User: My target is an RNase H family protein from uncultured Acetatifactor sp.: MKAVSIYIDTSIKGPRRRDGACQYILSYHAANGKVADMGGRILREGATENQLALLGLEGALKHLREPCALCLYLECRHVASAIKGKWYEDWRYGGWMTAKGRPVSHAETWQSVAALLAAHEMEVRLEQEHPYREWLKLELWRRRKEEGF

My starting minibinder is: MSSSSRSRRKRTPAEEELYRLLKRATAGLTIGERGEVYKAVLENPDALGIDREVLEPVVEDLLEEDREEFQRRFAPDDDEDGEAARRFRRALSQ

Computed backbone of the complex, before any changes:
């Protein structure tokens, strides 16, 4: 299995809805010692932090066409917990409903992310230092000023 | 907006001097290392004798150039068949 790191950050922190963005980076350390990386950005009107984190994961995972050993660097506590604790597997078997019988928030995006994650092994790192962390923070700050969010 | 590629912001003389300094300081660094340099100067501009009003626009210019420099490795949208995505998958396949 190839070892791939995925780094996600979002312009929204906390529970309020607003227009926002997520950014993601994938990196792969090849056997020849070189680093291959790529990234992307997704904008969403009226988003939550959780939704942006999921969109970032979805966007990154879509670029993988084979099973990988993933290291997921996340800044969103709820999404990190749901993946680390495999809550999304319970939601999948329960038809994407909470214990109270309500749809899981962002169920459609969770469904897509869960399907993409199924091929991979993963480790989740929440709010940990990594090579792109400050650059992602600054780039999201810059885009907030330019885009008015 | 894409119009930024059609309009070039003119830097003041003070901004140009700082821009050249930071370009030299970040020469040969990875994108992550550059981010650490930008953070360090943004946190302590007074110790460097730099007006924050001069510093912020220069950092914004550098961040845009970083994105453009790494454009072939950063897909700006969800294009799964774009050049950046194909290069990454090719590297993964060896």
């Amino acid at each position: 299995m190839k070892a791939v790191s995925i780094y996600i950050d979002t312009s929204i922190k906390g529970p309020r809805r607003r227009d926002g963005a997520c950014q993601y980076i994938l990196s792969y350390h090849a056997a020849n010692g070189k680093v291959a990386d790529m990234g992307g950005r997704i904008l969403r009107e009226g988003a939550t932090e959780n939704q942006l984190a999921l969109l970032g994961l979805e966007g990154a995972l879509k670029h993988l066409r084979e099973p990988c050993a993933l290291c997921l660097y996340l800044e969103c506590r709820h999404v990190a917990s749901a993946i680390k604790g495999k809550w999304y597997e319970d939601w999948r078997y329960g038809g994407w409903m909470t214990a109270k019988g309500r749809p899981v928030s962002h169920a459609e995006t969770w469904q897509s992310v869960a399907a993409l994650l199924a091929a991979h092994e993963m480790e989740v790192r929440l709010e940990q230092e990594h090579p792109y962390r400050e650059w992602l923070k600054l780039e999201l700050w810059r885009r907030r000023k330019e885009e008015g969010f | 907006m894409s119009s930024s590629s059609r309009s070039r912001r003119k830097r003041t003389p003070a901004e140009e001097e700082l821009y050249r300094l930071l370009k030299r300081a970040t020469a040969g660094l990875t994108i992550g290392e550059r981010g650490e340099v930008y953070k360090a100067v943004l946190e302590n501009p007074d110790a460097l004798g730099i007006d924050r009003e001069v510093l912020e626009p220069v950092v914004e210019d550098l961040l845009e150039e970083d994105r453009e420099e790494f454009q072939r490795r950063f897909a700006p949208d969800d294009d799964e068949d774009g050049e950046a995505a194909r290069r990454f998958r090719r590297a993964l396949s060896q």

How does it sit?

Model: Binder helices 2 and 3 lie against the target helix bearing Trp135 and Arg142. The following loop pairs with the backbone of target Gly39, and helix 4 covers the target's strands. All structures and outcomes here are computed, not measured.

User: Every replacement is in the binder, made on the best design so far, the incumbent. Leu42 in helix 2 grazes target Leu138. How would you categorise Leu42 to Trp?

Model: Affinity-neutral, as predicted by the modelled complex. The larger ring finds no lasting partner.

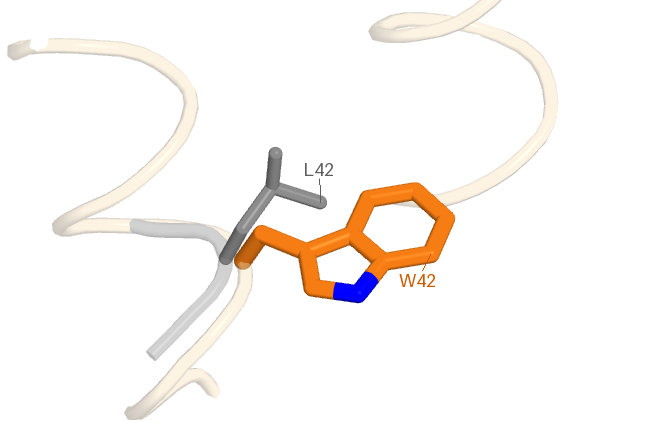
Leu42 to Trp, with the old binder overlaid on the new pose, the old side chain gray, the new orange, and no target residue near enough to appear in blue. The close-ups each come from a single predicted structure, whose polar contacts are dashed; some don't hold up in repeat predictions, and the text doesn't count them.

User: Loop residue Glu80 rests against target Lys62. What's the verdict on Glu80 to Ser?

Model: No real change in predicted binding. Serine hydrogen-bonds to target Arg65 instead, perhaps an even trade.

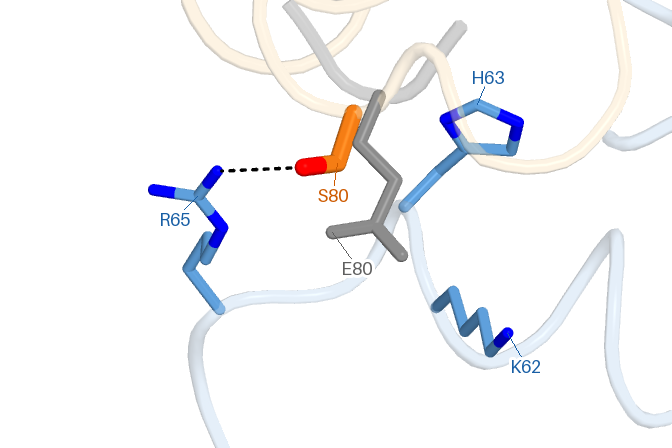
Glu80 to Ser, with target Lys62, His63 and Arg65.

User: Terminal Gln94 brushes target Lys2 and Tyr28. What impact does Gln94 to Glu have?

Model: Predicted binding strength is unaffected. Glutamate only skims Lys2, forming no salt bridge.

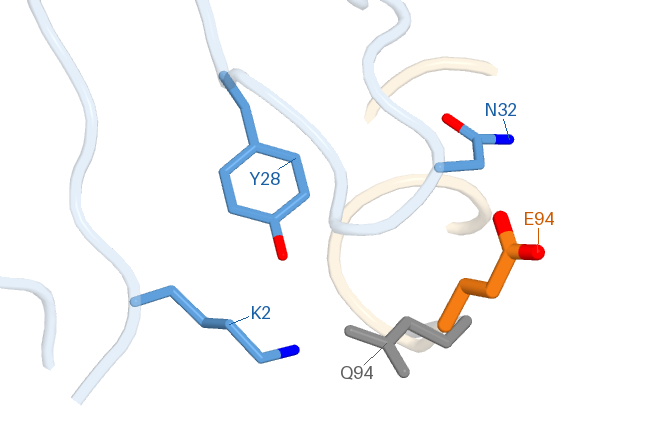
Gln94 to Glu, with target Lys2 and Tyr28.

User: Arg67 in helix 3 sits near the similarly charged target Arg142 and Arg143. Categorise Arg67 to Ala.

Model: Affinity-neutral in the prediction. Alanine lightly contacts target Trp135, Glu139 and Arg142. Removing the repulsion seems insufficient by itself.

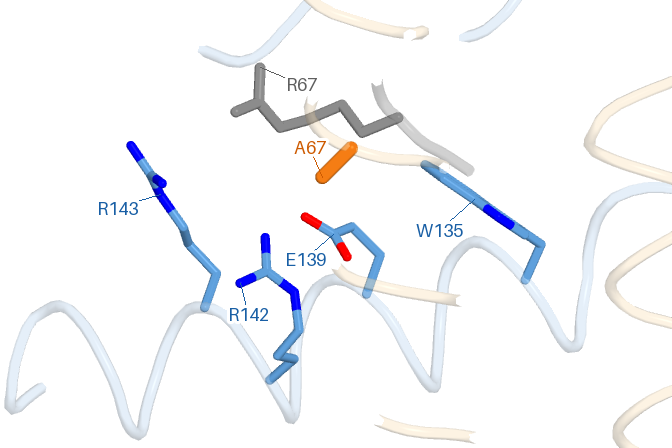
Arg67 to Ala, with target Trp135, Glu139, Arg142 and Arg143.

User: Binder Glu36 lies near target Glu129 and Glu134, Leu42 grazes target Leu138, and Glu60 meets target Trp141, Arg142 and Lys145. What's the verdict on Glu36 to Tyr, Leu42 to Phe and Glu60 to Arg?

Model: No real change in expected binding. Tyrosine hydrogen-bonds to target Glu129 and His130, and phenylalanine reaches Trp141. Arginine turns a salt bridge with Lys145 into repulsion, possibly offsetting those gains.

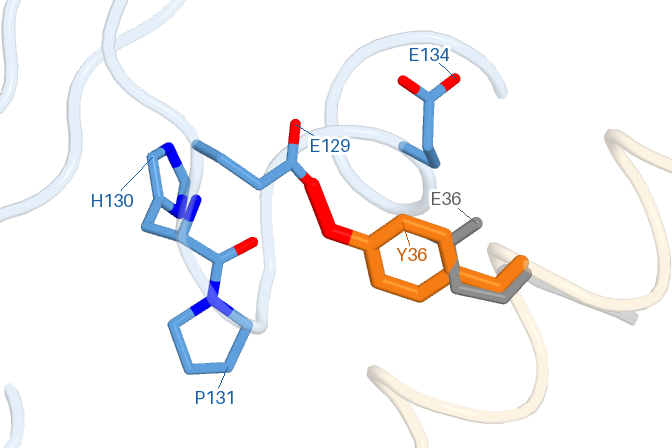
Glu36 to Tyr, with target Glu129, His130 and Glu134.

User: Ser93 in helix 4 just reaches target Lys2. Identify the impact of Ser93 to Val.

Model: Computed binding strength is unaffected. Valine's contact with Lys2 is equally marginal.

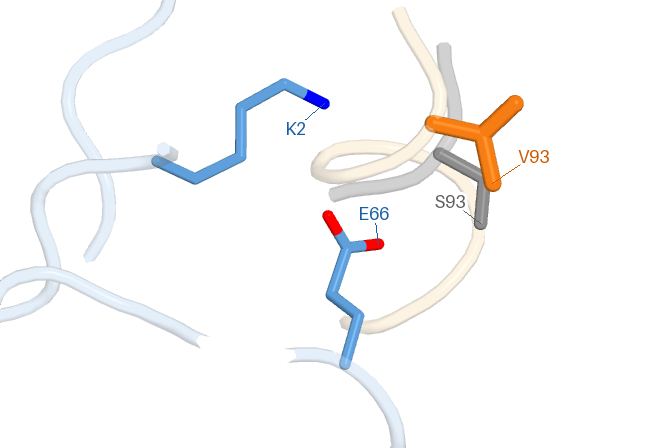
Ser93 to Val, with target Lys2 and Glu66.

User: The incumbent's Arg67 still faces target Arg142 and Arg143. Categorise Arg67 to Glu.

Model: Strongly affinity-enhancing in the prediction, and this mutant becomes the incumbent. Glutamate forms salt bridges with target Arg41, Arg142 and Arg143 and lies against Trp135, despite nearby Glu139. Since alanine changes little, the gain probably comes from adding attraction.

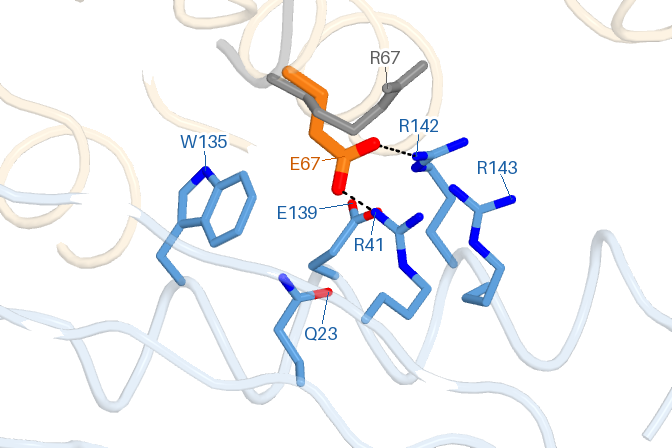
Arg67 to Glu, with target Arg41, Arg142 and Arg143.

User: Binder Thr12 has no stable contact, Lys39 pairs with target Glu134, and Arg73 bonds to target Asp37 and the Gly39 backbone. What's the verdict on Thr12 to Ser, Lys39 to Ile and Arg73 to Val?

Model: Unfavorable: weaker predicted binding. Serine stays unengaged, isoleucine contacts target Glu134 and Leu138, and valine scarcely reaches Asp37 and Met38. Losing the salt bridges and backbone bond may explain it.

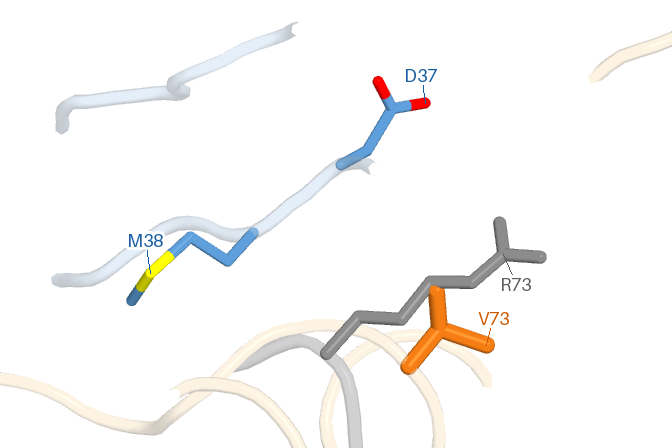
Arg73 to Val, with target Asp37 and Met38.

User: Binder Glu67 engages the target's arginines, and Arg73 its Asp37. Asp78 skims target Tyr24 and Lys62, and Ala85 target Met38 and His63. Identify the impact of Glu67 to Arg, Arg73 to Val, Asp78 to Glu and Ala85 to Ile.

Model: Predicted binding strength decreases. Valine and isoleucine both lean on target Met38, while binder Glu78 has no regular partner. Positions 67 and 73 lose their salt bridges, a likely cause, though no replacement is isolated here.

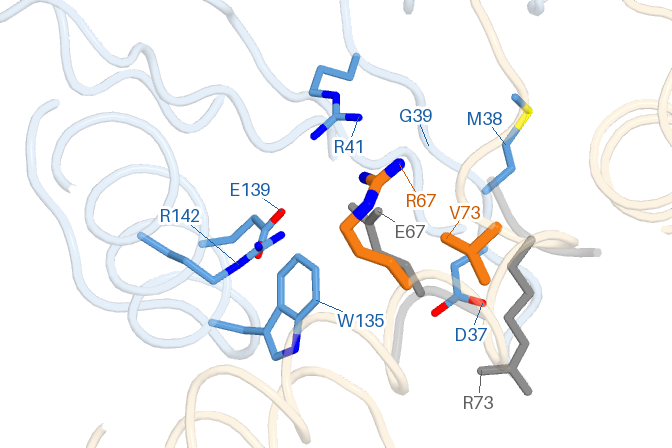
Glu67 to Arg and Arg73 to Val, with target Asp37, Arg41 and Arg142.

User: Binder loop residues Ser7 and Pro76 lack lasting contacts, Gly35 brushes target Glu134, Trp135 and Leu138, and Glu36 sits by target Glu134. Categorise Ser7 to Arg, Gly35 to Ala, Glu36 to Arg and Pro76 to Tyr.

Model: Predicted to be strongly affinity-enhancing, so all four carry forward. Binder Arg36 forms salt bridges with target Glu129 and Glu134, and alanine fits against Glu134 and Trp135. Tyrosine covers target Gly39 through Arg41 and hydrogen-bonds to Gln23, while binder Arg7 stays free. Matched charges and fuller packing may both contribute.

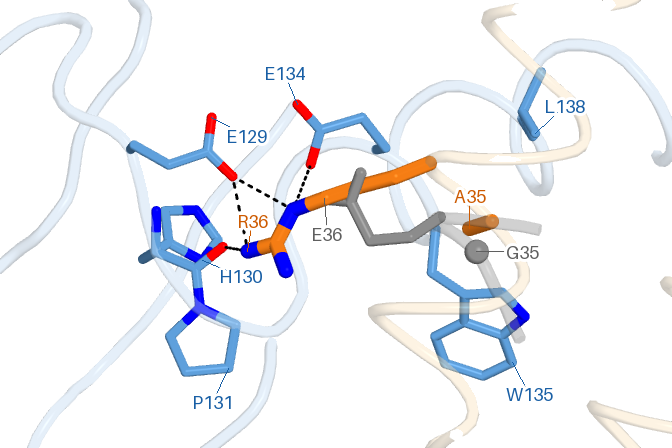
Glu36 to Arg and Gly35 to Ala, with target Glu129, Glu134 and Trp135.

User: Binder Gly32 grazes target Pro131, Ala35 meets target Glu134 and Trp135, Asp78 now bonds to target Tyr24 and Lys62, and Phe88 covers target Leu26, Tyr28, Ala36 and Met38. What's the verdict on Gly32 to Glu, Ala35 to Ser, Asp78 to Asn and Phe88 to Leu?

Model: No real change in modelled binding. Glutamate hydrogen-bonds to the target backbone from Arg133 to Trp135, and serine keeps alanine's contacts. Asparagine loses the Lys62 salt bridge and leucine loses Tyr28, so the effects may cancel.

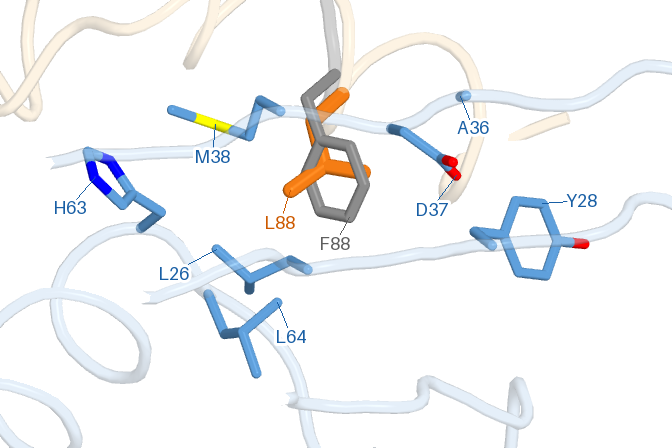
Phe88 to Leu, with target Leu26, Tyr28 and Met38.

User: Binder Glu60 rests on target Trp141 and Arg142, Glu80 now pairs with target Arg65, and Ala85 skims target Met38 and His63. Identify the impact of Glu60 to Met, Glu80 to Pro and Ala85 to Ser.

Model: Predicted binding strength increases, making this mutant the incumbent. Methionine extends the packing to target Lys145 and Glu146, and serine hydrogen-bonds to His63. Proline meets target Lys62, keeps a backbone bond to Arg65 and may stiffen the loop. Any of these could help.

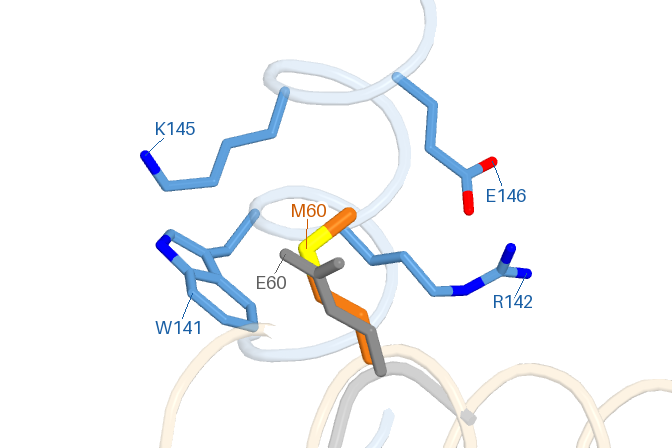
Glu60 to Met, with target Trp141, Arg142, Lys145 and Glu146.

User: Binder Tyr76 covers target Gly39 and Gly40, Asp77 shares a backbone bond with Gly39, and Ser85 bonds to target His63. Categorise Tyr76 to Glu, Asp77 to Glu and Ser85 to Gly.

Model: Strongly affinity-reducing in the prediction. Binder Glu76 disengages, Glu77 shifts to target Ile42, Leu43 and Arg44, and glycine loses the His63 bond. A new salt bridge with Arg44 apparently cannot repay these losses.

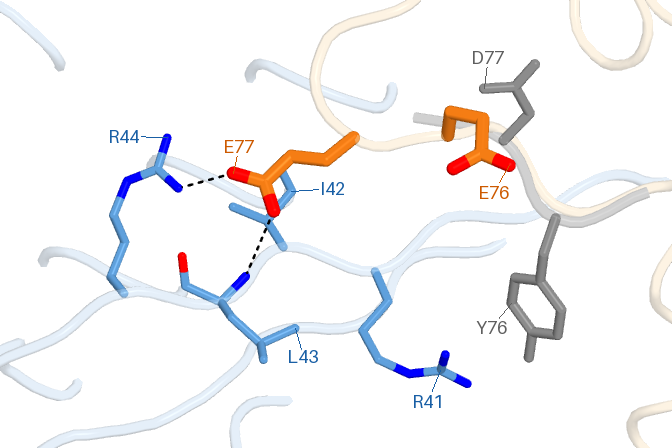
Asp77 to Glu and Tyr76 to Glu, with the old binder overlaid on the new pose beside target Arg41 through Arg44.

User: Ser93 still brushes target Lys2. What's the verdict on Ser93 to Ala?

Model: No real change in predicted binding. Alanine only grazes target Lys2 and Glu66, suggesting, as valine does, a peripheral position.

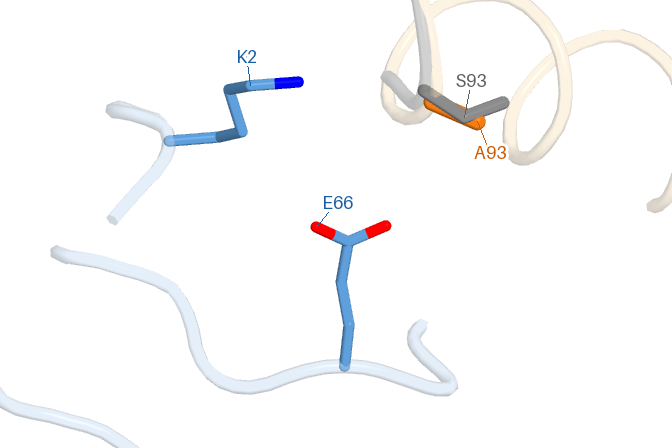
Ser93 to Ala, with target Lys2 and Glu66.

User: Binder Tyr38 skims target Leu138, Glu64 lies near target Glu146, Ala75 shares a backbone bond with target Gly39, and Ala84 brushes target Met38. Identify the impact of Tyr38 to His, Glu64 to Tyr, Ala75 to Ile and Ala84 to Leu.

Model: Predicted binding strength decreases sharply. Histidine and leucine remain marginal, and tyrosine meets target Arg142. Isoleucine presses against Met38 and Gly39, while binder positions 75 and 77 lose their backbone bonds and Tyr76 its packing. Branched bulk may displace the loop, though that replacement is not tested alone.

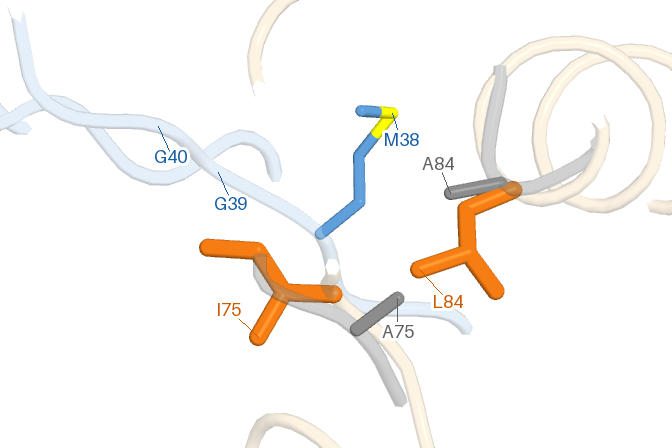
Ala75 to Ile and Ala84 to Leu, with target Met38, Gly39 and Gly40.

User: Which design is best overall?

Model: The incumbent, predicted to bind far better than the start, with a confidently modelled interface. It carries Ser7 to Arg, Gly35 to Ala, Glu36 to Arg, Glu60 to Met, Arg67 to Glu, Pro76 to Tyr, Glu80 to Pro and Ala85 to Ser.

Its sequence is: MSSSSRRRRKRTPAEEELYRLLKRATAGLTIGERARVYKAVLENPDALGIDREVLEPVVMDLLEEDEEEFQRRFAYDDDPDGEASRRFRRALSQ

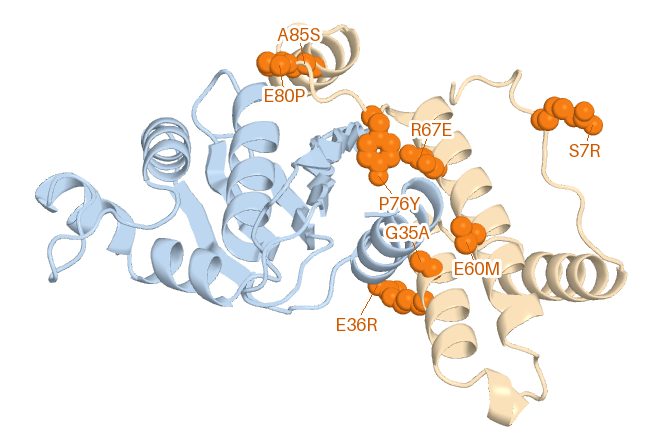
The final complex, with the target pale blue, the binder pale orange and the changed side chains as orange spheres.

User: What does this target want from a binder?

Model: The predictions most clearly favor an acidic residue at binder position 67, facing the target's arginine cluster. Evidence from grouped replacements supports a small residue at 35, a positive one at 36, a long nonpolar one at 60, an aromatic at 76, proline at 80 and a small hydrogen-bonding residue at 85. Binder Leu63 and Phe88 supply hydrophobic packing against the target's helix and strands, respectively.

They also favor keeping binder residues 75 to 77 against target Gly39. Avoid a positive charge at 67, and be wary of valine at 73, bulk at 75 or losing the ring at 76, each seen only alongside other replacements.